Engineer: Which surface of the target does this antibody Fv cover?

Analyst: Mostly strands and adjoining loops on a pyridoxamine 5'-phosphate oxidase N-terminal domain-containing protein from Actinomycetota. All structures and outcomes here are computed predictions, untested by experiment.

Engineer: The target sequence is MLTVTDEFMAFWQERHLCTLTTVRPTGTPHVVPVGATLDLAAGVARVITSGGSAKVRHIRSAGTTPAALCQVDGRRWSTVEGVARILDDPESVADAVRRYTERYKPPRPNPERVVIEIAITRVLGTVR

The starting binder is VH: QVQLVQSGAEVKKPGSSVKVSCKASGGNFDHLVLSWVRQAPGQGLEYLGWILVRVGYTKYNEKFKGRVTITADKSTSTAYMELSSLRSEDTAVYYCARPIQLNVLEPDNRSYWGQGTMVTVSS VL: DVVMTQSPLSLPVTLGQPASISCRSSQSLVDENGETLLYWFQQRPGQSPRRLIYKASNRDSGVPDRFSGSGSGTDFTLKISRVEAEDVGVYYCMQSVDDEYTFGQGTKLEIK

Predicted starting complex, target first:
């Protein structure tokens, strides 16, 4: 039995920016706007970002860390919660860029690009 | 469908450690959140912790205060639970299980339980 | 910490009669989506646990319709409309708030 609706899938395919919440080494929240893509078959969400960013360094130092992605459009909102890790191999980066391009537009070139992969555990929201 | 098969019974002395294995087959091991639950003789069920296999992230029941370590080996589709500093009250059947679907993007909402592994702690 | 309390702990029942098992939680089990994170398990003698009910009231595939779950918030009930010999065993409620589990003490169902 599917645990998410077609409406949920459509909402995550529409062009919305998300907030990404991650955990600093101190245990405090870090929240920034990101583009994100959802992959139901793999049970993950992906965020492309620069490998030099603070959030990437925090995730790498922990190995894995809790994370959440939230998108809001008026009364519609959806959050996916899970556990983040960093992927930096060329195949993972290329796949994440392709998925990002399908949802948004081609991203600017970035030779330092990595992927924040979030293994999803929960879905919340008015759209789910 | 997922099938969970655990390692055989163990007899241990107080102060030692035990490592129980749980081999998963059918379905996608990488997508599982696998939990460990124990049951002392004549007693109820007690949660120990779980692992999100894809990334190796773990949660543990605070009661065990770092005595429990849960790991997974993706190459063998096998999860492990290690309990250290064993005491006689740790005598129990230990189950690996997916009691509920925590990775809600999977299409399968089924509950899966291993056959259990008896661990006896005696001097 | 969520405490789960079952009653009764021992339940002798005559074959063909109804049985009712109560489970109470120390806090609401309703999540942000309005889902009730309460589950019922059956453990027959010598066997591993088997889930009967998920999210308070939904029967798992293959569970006979004589089993039903009800309740919301903090008070929950598992009912068996007509007890059969195969229903002997221990029944546990479980909560999953915050992605950790707490089981009730168990209710041992026996045929008298």
């Amino acid at each position: 039995m599917l645990t998410v609706t077609d409406e949920f899938m459509a909402f995550w395919q529409e062009r919305h920016l998300c907030t990404l919440t991650t955990v600093r080494p101190t245990g405090t929240p870090h929240v920034v706007p990101v583009g994100a893509t959802l992959d139901l078959a793999a049970g993950v969400a992906r965020v492309i970002t620069s490998g030099g960013s603070a959030k990437v360094r925090h995730i790498r130092s922990a190995g894995t860390t809790p994370a959440a992605l939230c998108q809001v459009d008026g009364r519609r909102w959806s959050t996916v919660e899970g556990v983040a890790r960093i992927l930096d191999d060329p195949e993972s980066v290329a796949d994440a860029v392709r998925r990002y391009t399908e949802r948004y537009k081609p991203p600017r070139p970035n030779p330092e690009r990595v992927v924040i992969e979030i293994a999803i555990t929960r879905v919340l929201g008015t759209v789910r | 469908q997922v099938q969970l098969v655990q390692s055989g019974a163990e007899v241990k002395k107080p102060g030692s450690s035990v490592k129980v294995s749980c081999k998963a087959s059918g379905g996608n091991f990488d997508h599982l959140v696998l939990s460990w639950v124990r049951q002392a003789p004549g007693q109820g069920l007690e949660y120990l912790g779980w692992i999100l296999v894809r990334v190796g992230y773990t949660k543990y029941n605070e009661k065990f205060k770092g005595r429990v370590t849960i790991t997974a080996d993706k190459s063998t589709s096998t999860a492990y639970m290690e309990l250290s500093s064993l005491r006689s009250e740790d005598t129990a059947v230990y189950y690996c299980a997916r009691p509920i679907q925590l990775n809600v993007l999977e299409p399968d909402n089924r509950s899966y339980w291993g056959q259990g592994t008896m661990v006896t702690v005696s001097s | 910490d969520v405490v789960m309390t079952q009653s009764p702990l021992s339940l002798p029942v005559t074959l063909g009669q109804p049985a009712s098992i109560s489970c109470r939680s120390s806090q609401s089990l309703v999540d942000e989506n309005g889902e009730t994170l309460l589950y019922w398990f059956q453990q027959r003698p010598g066997q591993s646990p088997r889930r009967l009910i998920y999210k308070a009231s939904n029967r798992d595939s293959g569970v006979p319709d004589r089993f039903s779950g009800s309740g919301s918030g903090t008070d929950f009930t598992l009912k068996i409309s007509r007890v059969e010999a195969e229903d002997v065993g221990v029944y546990y409620c479980m909560q999953s708030v915050d992605d950790e589990y707490t089981f009730g003490q168990g209710t041992k169902l026996e045929i008298k």

Numbering runs sequentially along each chain. H: and L: mark the binder's heavy and light chains, and target residues have no prefix. Would I regret ordering the swap L:E35W?

Analyst: Probably; predicted binding gets worse. In CDR-L1, L:Glu35 only grazes Arg128. The tryptophan design cannot be placed reliably on the target, so contacts offer no explanation.

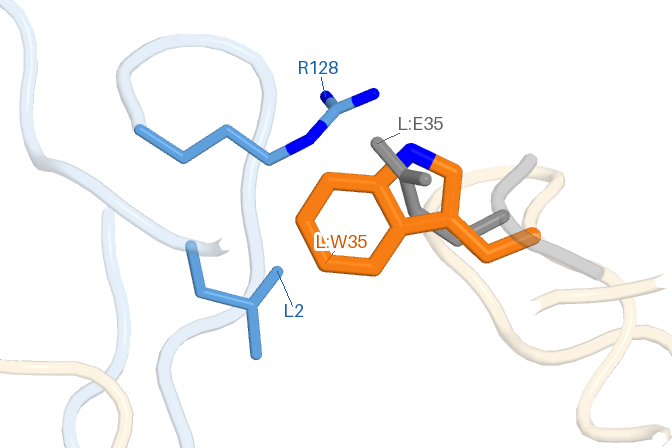
L:E35W with Leu2 and Arg128, showing the old side chain in gray, the new in orange and target residues in blue. Dashes in these pictures mark polar contacts in a single prediction; some don't hold up in repeat predictions, and the text doesn't count them.

Engineer: Estimate whether H:V104P improves, impairs or maintains binding.

Analyst: It is predicted to improve binding greatly, and this design becomes the baseline. Both residues at this CDR-H3 position rest against Arg122 and Val123 and make a backbone hydrogen bond to Thr3. H:Leu105 gains contact with Leu38, while H:His31 loses its hydrogen bond to Ala42. Proline may help by holding the loop in a shape that fits.

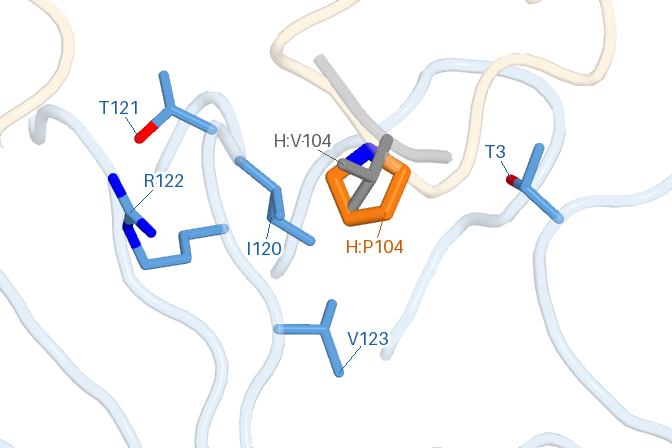
H:V104P with Thr3, Arg122 and Val123.

Engineer: In what direction, if any, would H:L102W move binding?

Analyst: Predicted binding stays about level, so the baseline stands. In CDR-H3, leucine skims Thr121 and Arg122. Tryptophan settles against Thr121, but the extra bulk seems to add little.

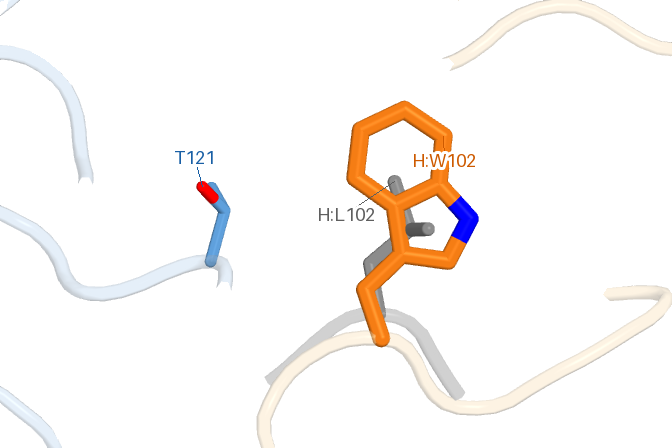
H:L102W with Thr121.

Engineer: Does H:P107F bind more tightly or more loosely than the baseline?

Analyst: Far more loosely, in the prediction. This CDR-H3 proline lies against Met1, which phenylalanine hardly reaches, and H:Leu105 loses contact with Phe8. The large ring may disturb how the loop sits.

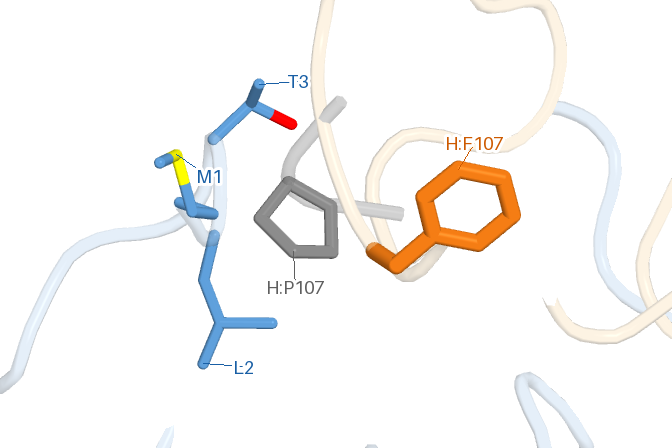
H:P107F with Met1, Leu2 and Thr3.

Engineer: Would skipping the design with H:L52F, H:L105F and H:E106A mean missing a better binder?

Analyst: No; predicted binding declines sharply. In CDR-H2, H:Leu52 covers Val83, Ala119 and Thr121. In CDR-H3, H:Leu105 fills a hydrophobic pocket that includes Phe8, Leu40 and Ile120, while H:Glu106 just brushes Thr3. The new rings may crowd these sites, but there is no dependable bound structure, and no single swap can be blamed.

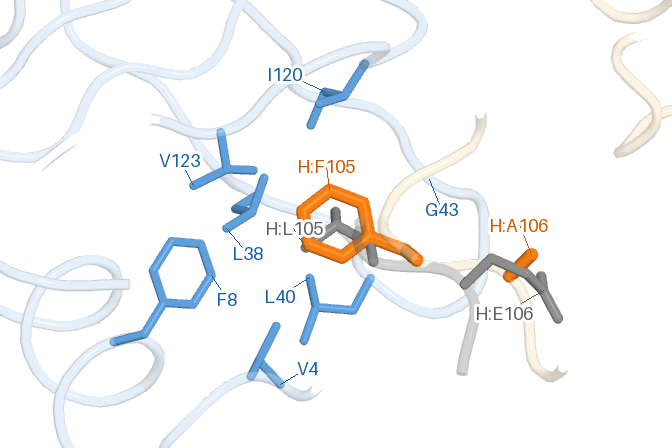
H:L105F and H:E106A with Phe8, Leu40 and Ile120.

Engineer: Would I regret ordering H:V55D, H:Y57F and L:D99E together?

Analyst: Probably; expected binding is much worse. In CDR-H2, H:Val55 meets Thr64, Val83 and Arg85, and H:Tyr57 covers Pro66 and Val83. In CDR-L3, L:Asp99 forms a salt bridge with Arg122. Putting a charge beside nonpolar Val83 could be costly, though the swaps come together and their new contacts are uncertain.

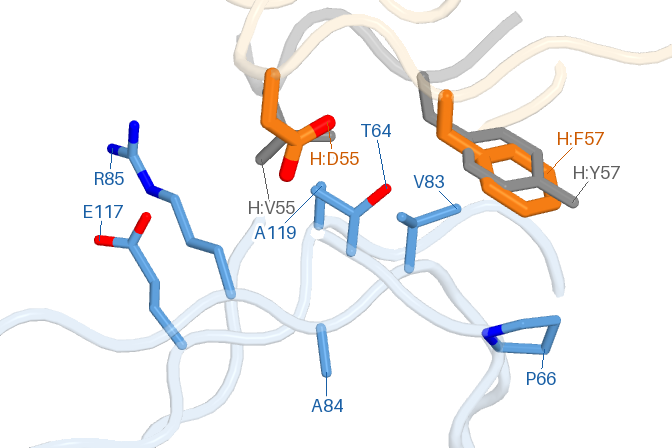
H:V55D and H:Y57F with Thr64, Pro66, Val83 and Arg85.

Engineer: What is your estimate for L:E32H?

Analyst: It likely impairs binding. This CDR-L1 glutamate leans on Leu124, whereas histidine meets Trp77 instead, apparently a poor trade.

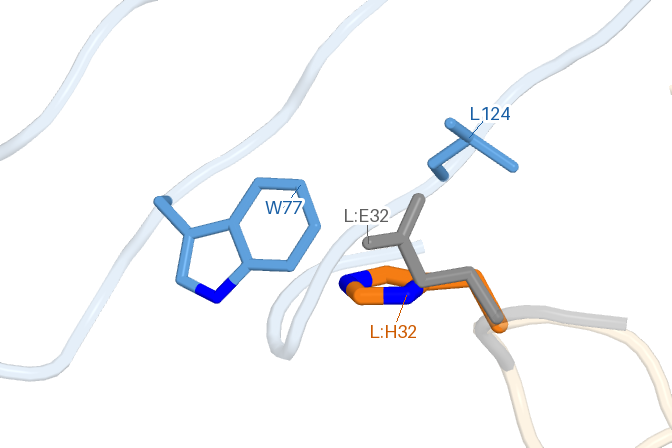
L:E32H with Trp77 and Leu124.

Engineer: Which way would H:H31R, H:E106L and H:P107K together move binding?

Analyst: Upward, by prediction, and all three enter the baseline. In CDR-H1, H:Arg31 hydrogen-bonds to the Ala41 backbone, replacing histidine's packing against Ala42. H:Leu106 lies against Gly43, where the glutamate only brushes Thr3, and H:Lys107 meets Thr3 in place of proline's Met1 contact. Leucine may suit the exposed surface at a glycine, but this design cannot apportion credit.

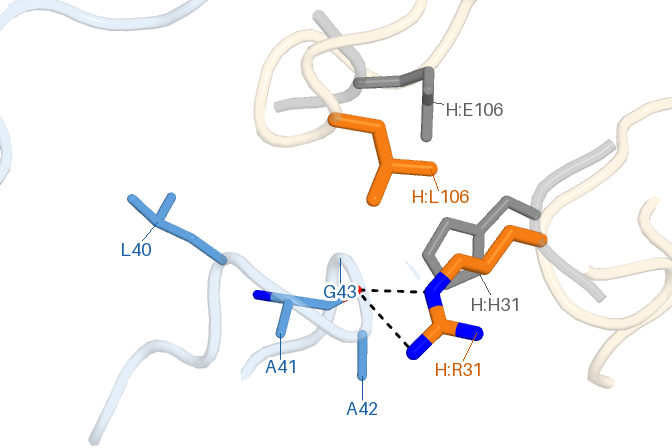
H:E106L and H:H31R with Ala41, Ala42 and Gly43.

Engineer: Is binding tighter or looser with H:R54W?

Analyst: Much looser, as modelled. This CDR-H2 arginine forms a salt bridge with Glu117. Tryptophan keeps the Val44 contact, packs against Arg85 and Ala119, and even hydrogen-bonds to Glu117, but it is neutral. The charge pairing seems valuable despite the nearby positive Arg46 and Arg85.

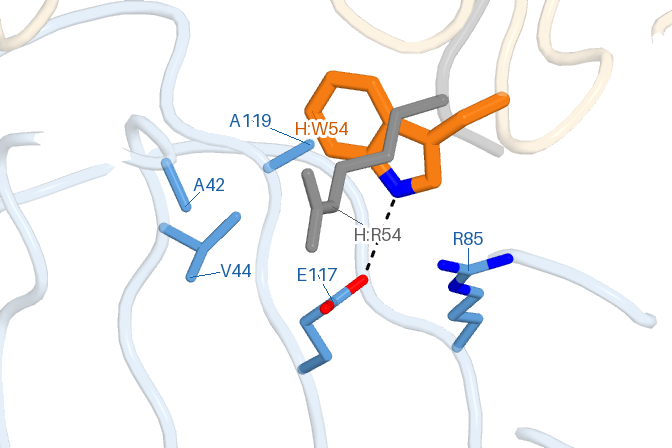
H:R54W with Val44, Arg85, Glu117 and Ala119.

Engineer: If I drop the combination of H:L105V, H:L106Y and L:D98Y, do I miss a better binder?

Analyst: No; computed binding declines. The shorter H:Val105 keeps Leu40 and Gly43 but loses Phe8 and Ile120. H:Tyr106 stays on Gly43 and adds a hydrogen bond to the Ala42 backbone, while L:Tyr98 in CDR-L3 loses aspartate's faint contact with Arg122. An underfilled pocket is one plausible cause.

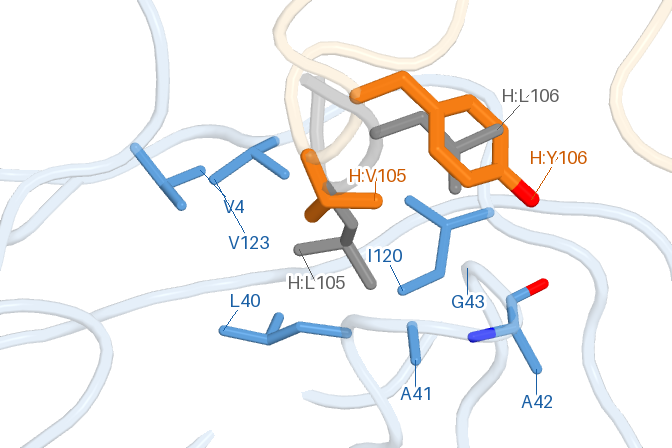
H:L105V and H:L106Y with Leu40, Ala42, Gly43 and Ile120.

Engineer: Is H:R31H with H:N103I and H:L105F an order I'd regret?

Analyst: Probably; predicted binding weakens. In CDR-H3, H:Asn103 hydrogen-bonds to the backbones of Gly43 and Ile120, which isoleucine's side chain cannot do. H:Phe105 adds Val4 and Val123 but loses Gly43, and H:His31 only grazes Ala41. The lost hydrogen bonds may outweigh the added packing.

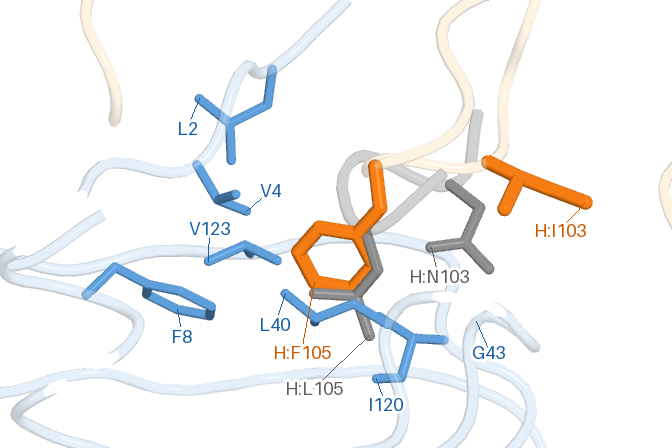
H:L105F and H:N103I with Phe8, Gly43, Ile120 and Val123.

Engineer: Estimate the combined effect of H:P104V, L:D31L and L:D99I.

Analyst: They likely impair binding severely. H:Val104 keeps Val123 but loses Arg122, and L:Ile99 gives up the salt bridge to that arginine. In CDR-L1, L:Leu31 packs against Arg122 and Leu124, where aspartate makes little contact. Given the earlier effect of proline alone, its removal probably contributes.

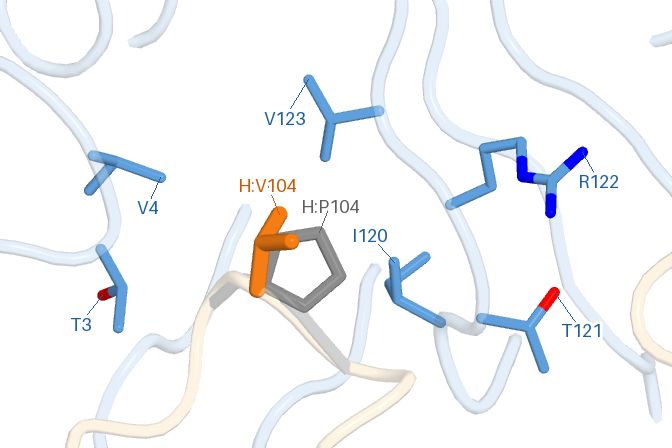
H:P104V with Thr3, Arg122 and Val123.

Engineer: Does L:D98E move binding in either direction?

Analyst: Predicted binding stays roughly put, and the baseline is unchanged. Aspartate skims Arg122, and glutamate finds no lasting contact. Neighbouring L:Asp99 loses its salt bridge, which suggests that this pairing is dispensable or offset by new heavy-chain packing against Ala42 and Thr121.

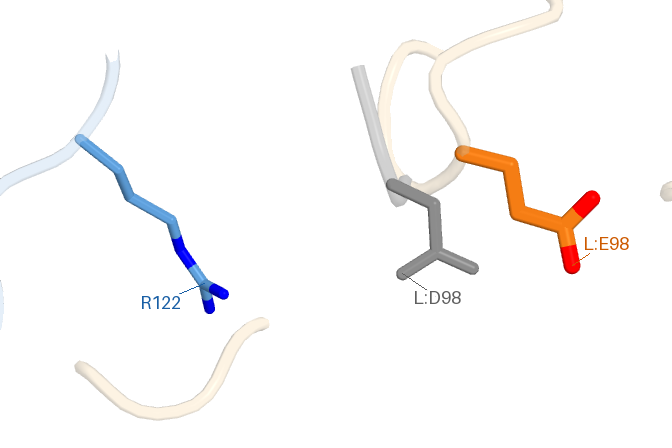
L:D98E with Arg122.

Engineer: Does H:R31H alone bind more tightly or more loosely than the baseline?

Analyst: More tightly, by prediction, so it is carried forward. Both residues hydrogen-bond to the Ala41 backbone, and H:Arg54 gains contact with Ala119, which hardly explains the gain. The result does credit the earlier three-swap improvement to H:E106L and H:P107K as a pair.

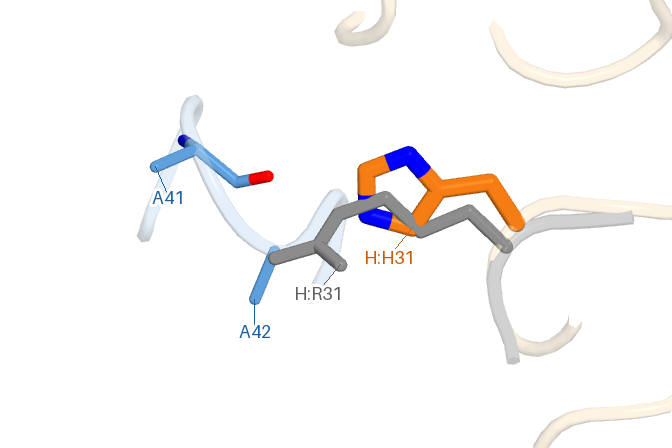
H:R31H with Ala41 and Ala42.

Engineer: Would leaving out H:Y57N mean missing a better binder?

Analyst: No; expected binding falls steeply. Tyrosine spans Pro66 and Val83, while asparagine reaches only Val83. A small polar side chain seems unable to cover this nonpolar patch.

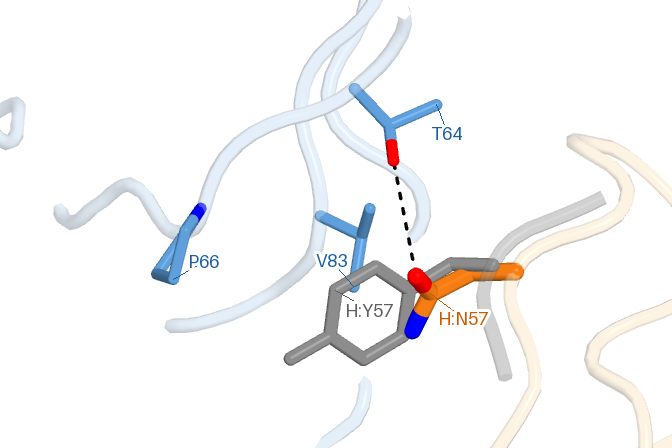
H:Y57N with Thr64, Pro66 and Val83.

Engineer: Which design is best overall?

Analyst: The one carrying H:V104P, H:E106L and H:P107K, with the original H:His31. It is predicted to bind far better than the start, with a confidently modelled interface. Its sequence is VH: QVQLVQSGAEVKKPGSSVKVSCKASGGNFDHLVLSWVRQAPGQGLEYLGWILVRVGYTKYNEKFKGRVTITADKSTSTAYMELSSLRSEDTAVYYCARPIQLNPLLKDNRSYWGQGTMVTVSS VL: DVVMTQSPLSLPVTLGQPASISCRSSQSLVDENGETLLYWFQQRPGQSPRRLIYKASNRDSGVPDRFSGSGSGTDFTLKISRVEAEDVGVYYCMQSVDDEYTFGQGTKLEIK

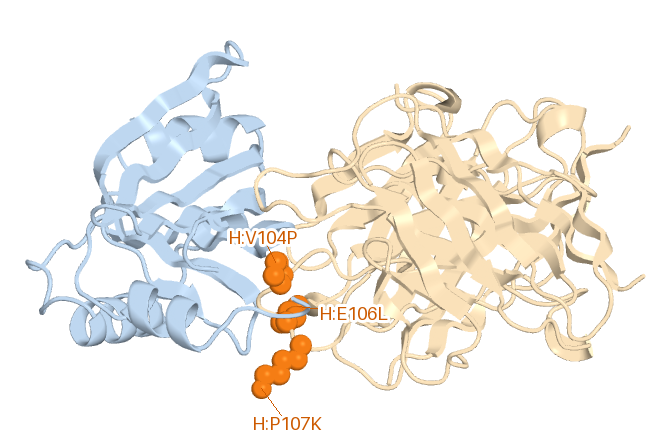
The whole final complex, with the target pale blue, the binder pale orange and side chains that differ from the start as orange spheres.

Engineer: What does this target want from a binder?

Analyst: The predictions favor a closely fitted CDR-H3: rigid H:Pro104 against Arg122 and Val123, polar H:Asn103 bonding to the target backbone, and H:Leu105 in the pocket of Phe8, Leu40 and Ile120, followed by H:Leu106 and H:Lys107. Of these, only the proline's benefit is isolated by a single swap. In CDR-H2, they favor positive H:Arg54 opposite Glu117, aromatic H:Tyr57 over Pro66, and modest hydrophobic side chains around Val83. H:His31 is preferred to arginine, and the light chain does better keeping L:Glu32 and L:Glu35.

They argue against resizing H:Leu105, putting phenylalanine in place of H:Lys107, shrinking H:Tyr57, or trading the Glu117 salt bridge or the hydrogen bonds to the target backbone for extra hydrophobic bulk.